# Side-chain replacements in a minibinder against a MerR-type domain

The surface covered by this binder has a helical face, where aromatic side chains lie among polar and charged ones, and an adjoining arginine-bearing stretch of strands and loop. It belongs to an HTH merR-type domain-containing protein from Lactobacillales. The binder is a helical miniprotein of 89 residues.

Target sequence: MMTVKEVSEKLEMSPHTVRFYCDSNLIPNIKRDKNNIRQFDEEAVAWLFVVKYLRDCGMSIEAIKEYIDLCLVGNSTIPKRLDIVKQQREVIEQQLNKMKICAEYLDDKLNLYQQAIDSNLDVEVTTFNQWEKVLTQQKHK

Starting binder: GKKTKLELVDELEAYLAKVSAELEKRAEELGIADSEEKAKADDDINDEVIAGVDPFDPLKYMAAMAEASEKLIVAYAEIKAKREAEKGQ

This is the structural model for those sequences.
Amino acid sequence: MMTVKEVSEKLEMSPHTVRFYCDSNLIPNIKRDKNNIRQFDEEAVAWLFVVKYLRDCGMSIEAIKEYIDLCLVGNSTIPKRLDIVKQQREVIEQQLNKMKICAEYLDDKLNLYQQAIDSNLDVEVTTFNQWEKVLTQQKHK
Amino acid sequence: GKKTKLELVDELEAYLAKVSAELEKRAEELGIADSEEKAKADDDINDEVIAGVDPFDPLKYMAAMAEASEKLIVAYAEIKAKREAEKGQ
């Protein structure tokens, strides 16, 4: 059994974020000792991991509650749970693709500036078309 | 200005992390951070102040947490004072 303090250190979450997830009814069967101190068994810690990772994946608290409630119903809800996860995976894939395009654009900028430094080129280029000319000259062999 | 509910939940989580850090720092300064009395106060005051607050309403939850944090600062001072009085017996 772990306290809020121990779980928050284990999961690298603030203690009051842990309490917020409990207050949101995301963690089934939270126990308390005789002093009213919250106690987390292994299953409760596993649910907190699920909540943490679904939040990191961009799911709203309300969507996570729906997902967990479906889990608690049993195997009959697996198709709906699959659909929820597929939808969120698609959202993450779109974000990943956008970030990948941004990274590729910055790689082109890095290559352009590095070529200018290595070749002692005058880089008073202020427009995209002038940078295209620099790139075309480097490819022209 | 108006924010989306998703933006407000992210803001709530950042606020909870900040308040938690301030409360833990205060408890460490008072020498009670690892005490059972602090752990009890944390859960008791959370239950008292958060009872009836909709956790899916980020603004109301933030306001309740601000109230709870004020009560916790007082409770921590009382825990230290009680421990000091018991040492003097």
């Amino acid at each position: 059994m772990m306290t809020v303090k121990e779980v928050s250190e284990k999961l690298e979450m603030s203690p009051h974020t842990v309490r917020f997830y409990c207050d949101s009814n995301l963690i089934p069967n939270i126990k308390r000792d005789k002093n009213n101190i919250r106690q987390f068994d292994e299953e409760a810690v596993a649910w907190l991991f699920v909540v943490k990772y679904l939040r990191d994946c961009g799911m709203s608290i309300e969507a996570i509650k729906e997902y967990i409630d479906l889990c608690l119903v049993g195997n009959s809800t697996i198709p709906k749970r699959l659909d929820i996860v597929k939808q969120q995976r698609e959202v993450i894939e779109q974000q990943l693709n956008k970030m990948k395009i941004c990274a590729e654009y910055l790689d082109d900028k890095l290559n352009l500036y590095q070529q200018a430094i290595d070749s002692n080129l005058d880089v008073e280029v202020t427009t995209f078309n002038q940078w295209e000319k620099v790139l075309t000259q480097q490819k022209h062999k | 200005g108006k924010k989306t509910k998703l933006e407000l939940v992210d803001e709530l989580e950042a606020y909870l992390a900040k308040v938690s850090a301030e409360l833990e720092k205060r408890a460490e300064e008072l020498g009670i951070a690892d005490s059972e009395e602090k752990a009890k106060a944390d859960d008791d005051i959370n239950d008292e102040v958060i009872a009836g607050v909709d956790p899916f309403d980020p603004l109301k939850y933030m306001a309740a947490m601000a109230e709870a944090s004020e009560k916790l600062i007082v409770a921590y001072a009382e825990i230290k004072a009680k421990r000091e009085a018991e040492k003097g017996q």

Binder helix 1 lay along target H16, F20, Y21 and R55, while helix 2 presented acidic side chains to target R19, R32 and R38. All structures and binding changes described here came from computation, not experiment. Each mutant was built from the running best and compared with it; replacements always refer to the binder.

## D42F

Binder D42, in helix 2, lay against target R19 and formed a salt bridge with it. Phenylalanine was predicted to be strongly deleterious, and the mutant could not be placed reliably on the target. Lost charge pairing or added bulk may have been responsible.

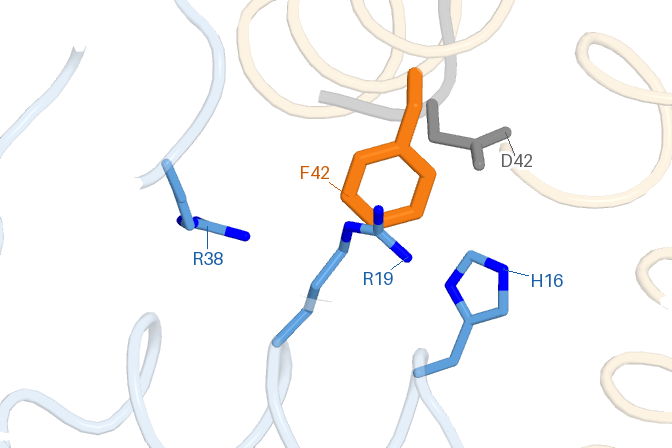
D42F overlaid on the earlier pose near target H16, R19 and R38, with the old side chain gray, the new one orange and target residues blue. Here and below, any dashes link polar atoms that lie close in one sampled model; only those that persist from model to model count as bonds in the text.

## D43P

Neighboring D43 paired with target R19 and R38 and hydrogen-bonded to the R38 backbone. The proline mutant was a far poorer predicted binder, with no dependable binding mode. Proline removes the charge and probably also distorted helix 2.

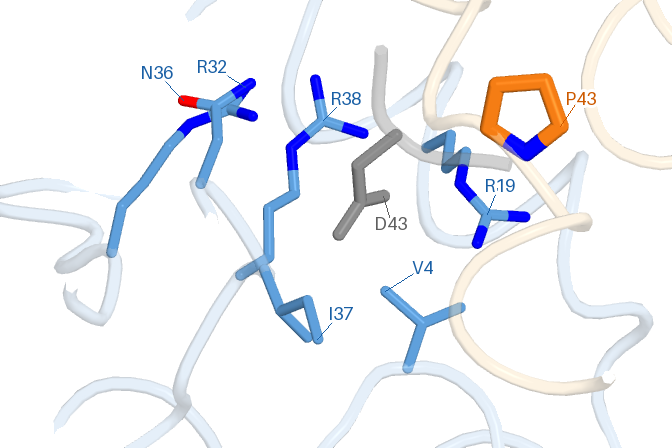
D43P overlaid on the earlier pose near target R19, R32 and R38.

## L16S

L16, in helix 1, rested against target H16 and F20. Predicted affinity was higher with serine, and this mutant became the running best.

S16 touched target H16 and T17 instead. Binder V9 gained contact with target R55 and I61, and binder S20 with target P15, while L23 left target H16 and D42 lost its salt bridge. The smaller side chain may have let helix 1 settle differently.

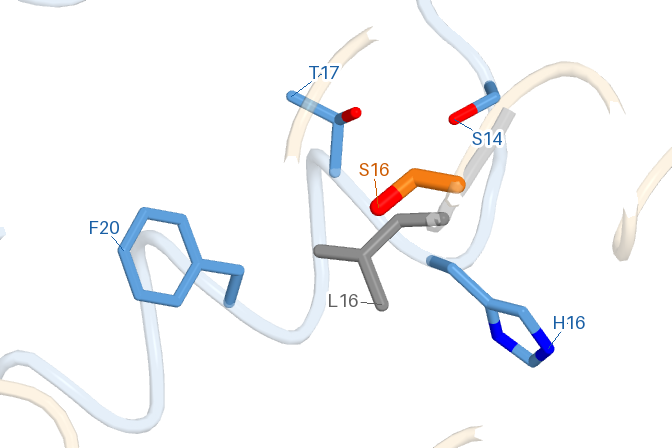
L16S beside target H16, T17 and F20.

## L6K

In the running best, L6 near the start of helix 1 touched target S60. The predicted effect of lysine was strongly negative. No trustworthy model of the complex emerged, leaving the cause unclear.

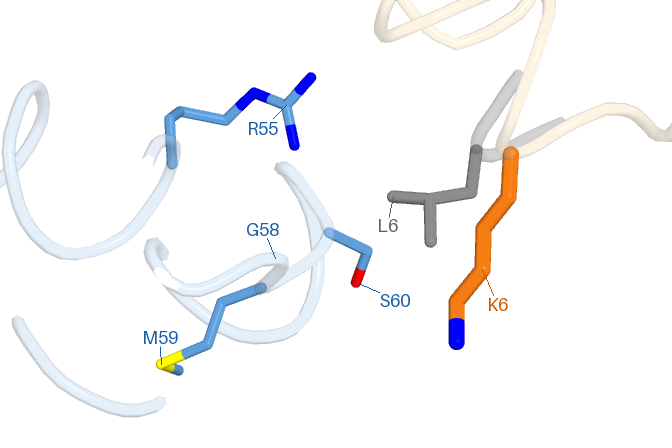
L6K overlaid on the earlier pose near target R55, G58 and S60.

## L6W

The same leucine, next to target S60, was replaced with tryptophan. This was predicted to be highly damaging, and the binder's placement was uncertain. A large ring may be hard to accommodate beside this target loop.

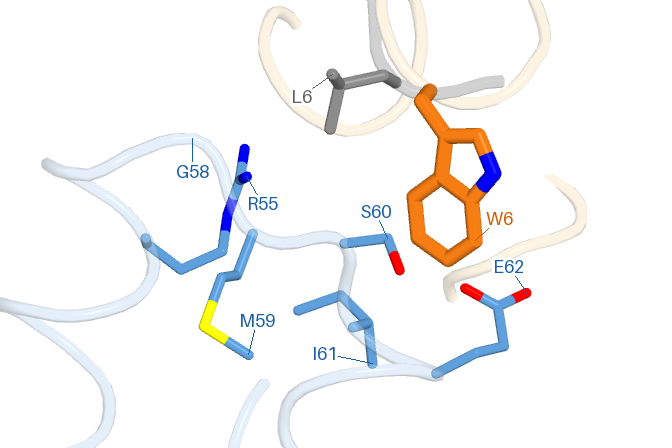
L6W overlaid on the earlier pose near target G58, S60 and I61.

## E13W/K40Y/Y61W

E13 hydrogen-bonded to target Y21 and paired with R55. K40 touched target I37 and bonded to the N35 backbone, while Y61, in helix 3, contacted target F20 and bonded to D23. Predicted affinity was much lower, and no convincing pose was found. Polar interactions were disturbed on every helix, so no single replacement can be blamed.

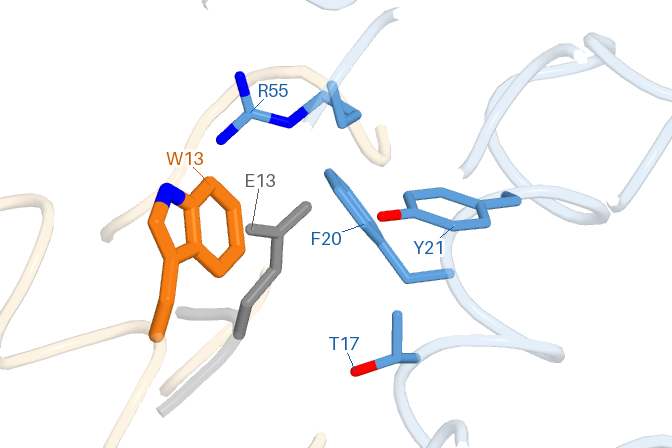
E13W overlaid on the earlier pose near target F20, Y21 and R55.

## K5G

Binder K5, in helix 1, formed a salt bridge with target E62. Glycine gave a poorer predicted binder. It made no lasting contact with the target, so the loss plausibly reflected the missing charge pair, perhaps along with glycine's weak preference for helices.

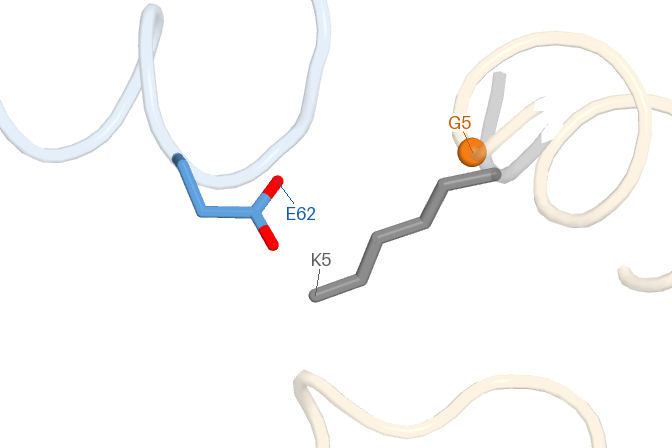
K5G opposite target E62.

## L12K

L12, in helix 1, leaned on the ring of target F20. Lysine was predicted to be severely deleterious and left the binding mode unresolved. A charged group is probably a poor substitute for leucine at this nonpolar contact.

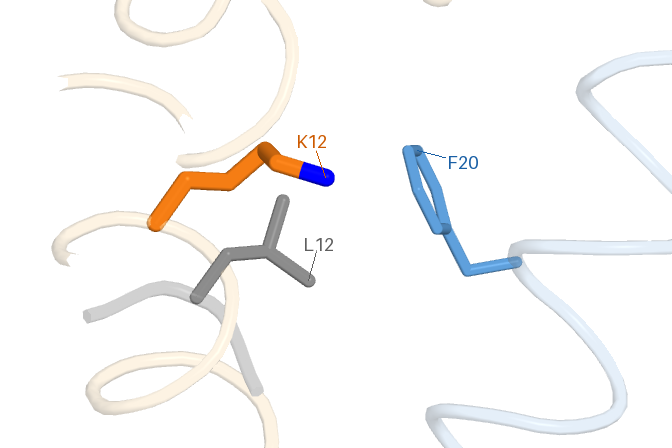
L12K beside target F20.

## D43E

In the running best, D43 paired with target R19, touched I37 and R38, and hydrogen-bonded to the R38 backbone. The glutamate mutant was a far better predicted binder, and D43E was carried forward with L16S.

E43 kept those interactions, added salt bridges to target R32 and R38, and reached N36, although binder K40 lost contact with target I37. The extra methylene probably carried the same negative charge farther in among the arginines.

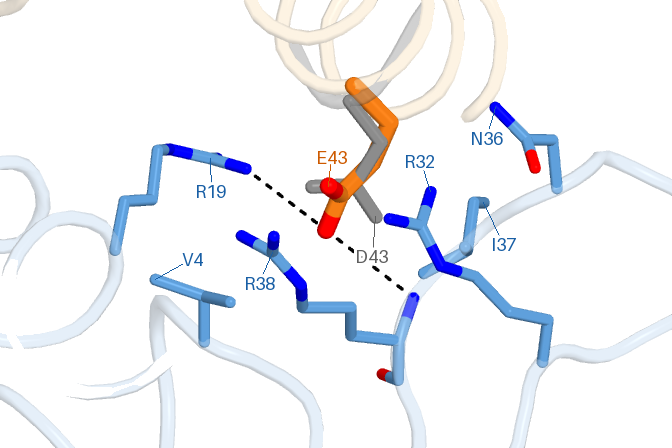
D43E among target R19, R32, N36, I37 and R38.

## S20L

Binder S20, in helix 1, touched target P15 and hydrogen-bonded to the H16 backbone. The predicted effect of leucine was sharply negative, and the modelled complex was unreliable. Leucine has no hydroxyl and may be too large so close to the target's main chain.

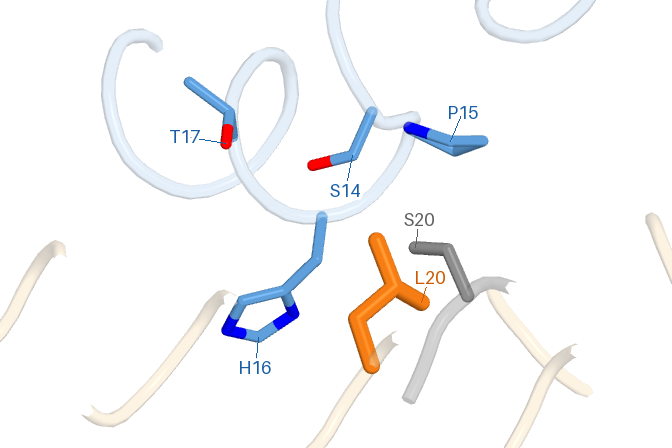
S20L near target S14, P15 and H16.

## L6K with L16S and D43E present

L6 still touched target S60 when lysine was tried in this newer background. Predicted affinity was much lower. K6 lay against target G58 instead, and binder I50 lost contact with target D23. These modest shifts do not explain so large a drop.

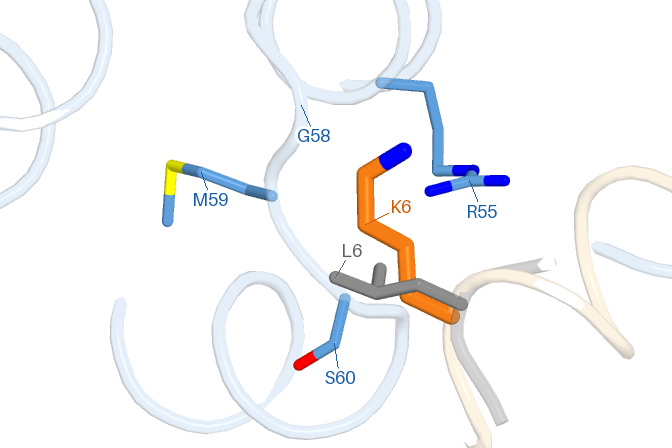
L6K near target R55, G58 and S60.

## S20N/D34E/A39F

S20 met target P15 and the H16 backbone, loop residue D34 paired with target K5, and A39 in helix 2 only grazed target I37. Together the replacements were predicted to be very damaging.

N20 kept the P15 contact without the hydrogen bond, E34 kept the salt bridge, and F39 touched target K5. Despite some gains elsewhere, binder E43 lost its close fit and backbone bond to target R38. Those losses may have mattered, but the replacements were not tested separately.

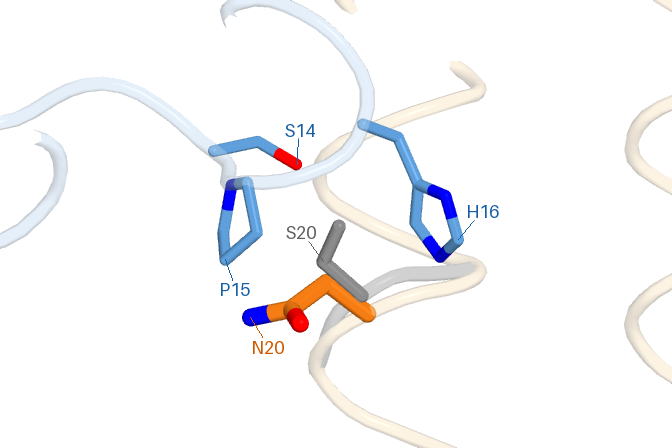
S20N near target S14, P15 and H16.

## I50V

I50, in helix 2, sat against target D23. The valine mutant was a much poorer predicted binder. V50 hardly reached D23, and binder E43 lost contact with target N36 as well as its close fit and backbone bond to R38. Removing one methyl group may have altered how the whole helix was seated.

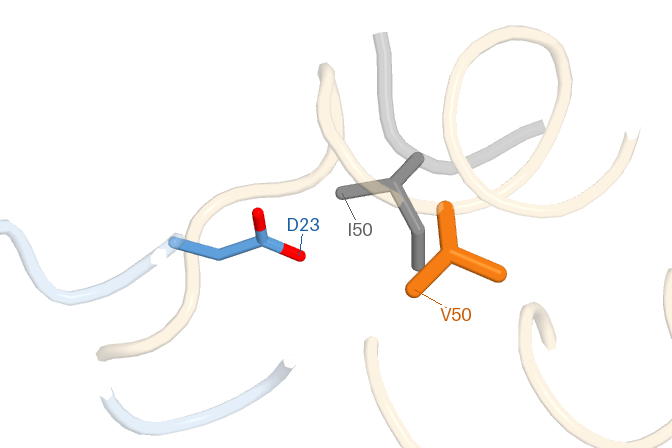
I50V beside target D23.

## V9I/D34E/Y61F

V9 contacted target R55 and I61, D34 paired with target K5, and Y61 lay on target F20 and D23, hydrogen-bonding to the latter. The combination was predicted to be strongly deleterious.

I9 additionally touched target S60, and E34 kept its pairing. F61 stayed in contact but could not bond to D23, although binder N46 now did. The missing hydroxyl is one possible cause among several, since binder A33 and P55 also lost contacts.

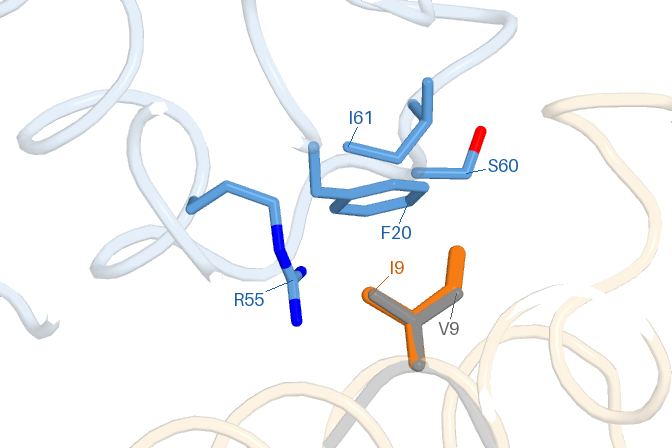
V9I near target R55, S60 and I61.

## D34R/A39L/M65Y

D34 paired with target K5, A39 brushed target I37, and M65 in helix 3 rested on target H16. Predicted affinity fell steeply, and the binder could not be positioned with confidence. Arginine would face a like charge at target K5, though either of the other enlarged side chains could also have interfered.

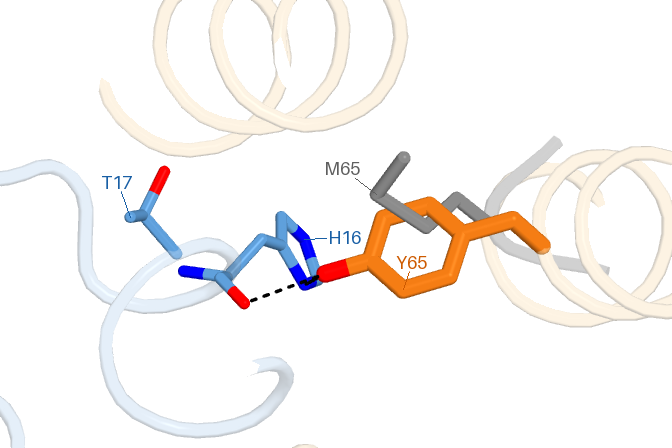
M65Y near target H16 and T17.

## D10Y/E36Y/F56Y

D10 formed a salt bridge with target R55, E36 hydrogen-bonded to target N35, and loop residue F56 touched target I61 and E62. The set was predicted to be roughly neutral and was not kept.

Y10 lay against R55 and bonded to its backbone. Y36 kept the N35 bond and reached target I37, while Y56 added a bond to the target S24 backbone. These gains may have offset the lost salt bridge; more contacts did not mean higher predicted affinity.

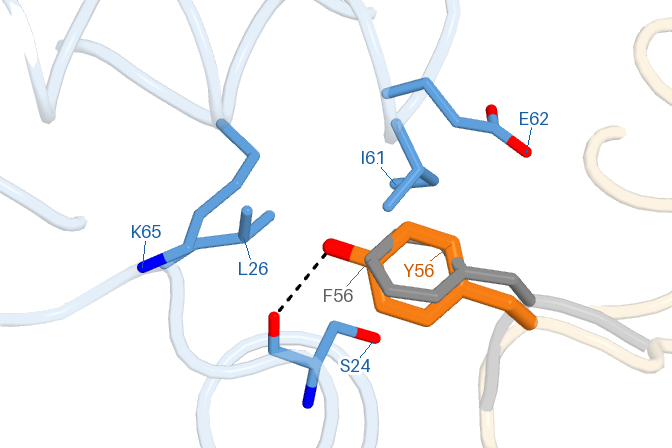
F56Y near target S24, I61 and E62.

## L6K/V9D/S16L

Along helix 1, L6 touched target S60, V9 met target R55 and I61, and S16 contacted target H16 and T17. The combination was predicted to be beneficial and became the running best, retaining D43E while undoing L16S.

K6 lay against target G58. D9 hydrogen-bonded to the target I61 backbone and, through its own backbone, to R55. L16 returned to target H16 and F20, and binder D42 regained its R19 salt bridge.

L6K alone had twice lowered predicted affinity, and serine had earlier outperformed leucine at position 16, so these effects appear to depend on context. D9 may have anchored the helix and offset the charge of nearby K6, but its contribution was not isolated.

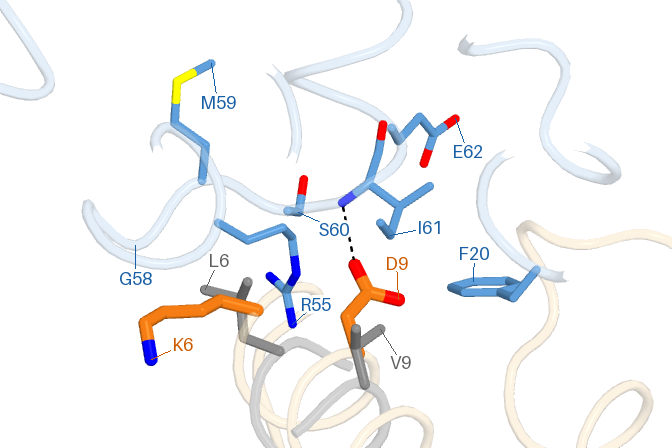
V9D and L6K near target R55, G58, S60 and I61.

## E43W

E43 now paired with target R19 and R38, touched N36 and I37, and bonded to the R38 backbone. Tryptophan was predicted to be highly damaging. W43 merely lay against target R32 and N36, while binder D44, N46 and D47 lost polar interactions. A bulky, uncharged ring apparently disrupted the surrounding network.

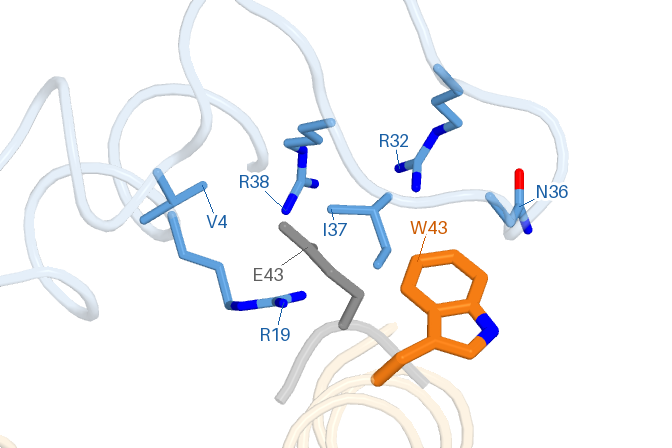
E43W among target R19, R32, N36 and R38.

## E13D/E43P/N46Q

E13 engaged target T17, Y21 and R55, E43 paired with target R19 and R38, and N46 touched R19 and bonded to target D23. This mutant was a far poorer predicted binder.

D13 kept only the R55 salt bridge, P43 scarcely met the target, and Q46 preserved its predecessor's contacts. Proline is a likely contributor, given the earlier D43P result, but the shorter acid at position 13 may share the blame.

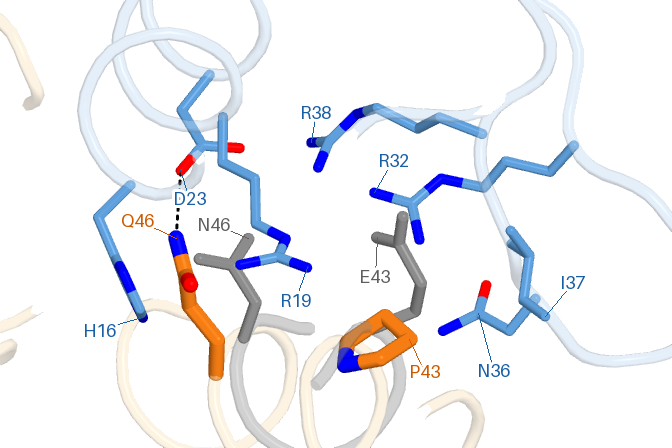
E43P and N46Q near target R19, D23, R32 and R38.

## What this target wants from a binder

The best design overall carried L6K/V9D/D43E. It was a far better predicted binder than the start, and its interface was modelled with confidence.

Final binder: GKKTKKELDDELEAYLAKVSAELEKRAEELGIADSEEKAKADEDINDEVIAGVDPFDPLKYMAAMAEASEKLIVAYAEIKAKREAEKGQ

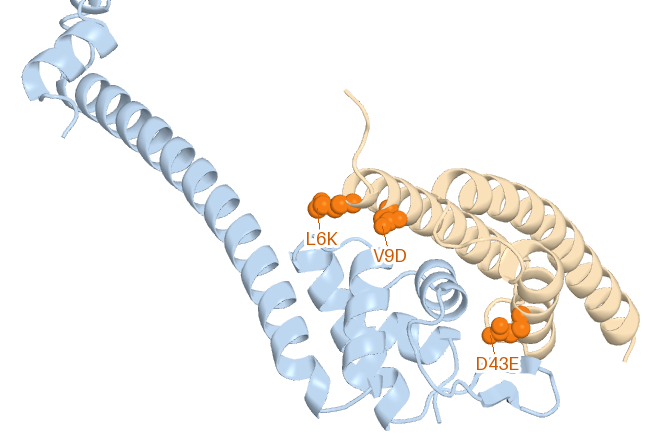
The final complex, with the target pale blue, the binder pale orange and side chains that differ from the start as orange spheres.

The predictions most clearly favor glutamate at binder position 43, reaching target R19 and R38 from an intact helix. Aspartate did less well there, and proline and tryptophan fared badly. D42 and D47 supply further acidic partners for the target's arginines, while I50 appears to need its full length beside target D23.

On helix 1, the predictions favor a positive charge at position 5 for target E62, nonpolar L12 against target F20, and a small hydrogen-bonding serine at position 20. K6 and D9 were favored only as a set with L16. Keeping E13 for target Y21 and R55, D34 for target K5 and Y61 for target D23 also fits the results, though these were changed only in combinations.

The predictions argue against proline at position 43, glycine at 5, lysine at 12 or on its own at 6, and bulky replacements at 6, 20, 42 and 43. Tyrosines at 10, 36 and 56 were tolerated together but brought no predicted gain.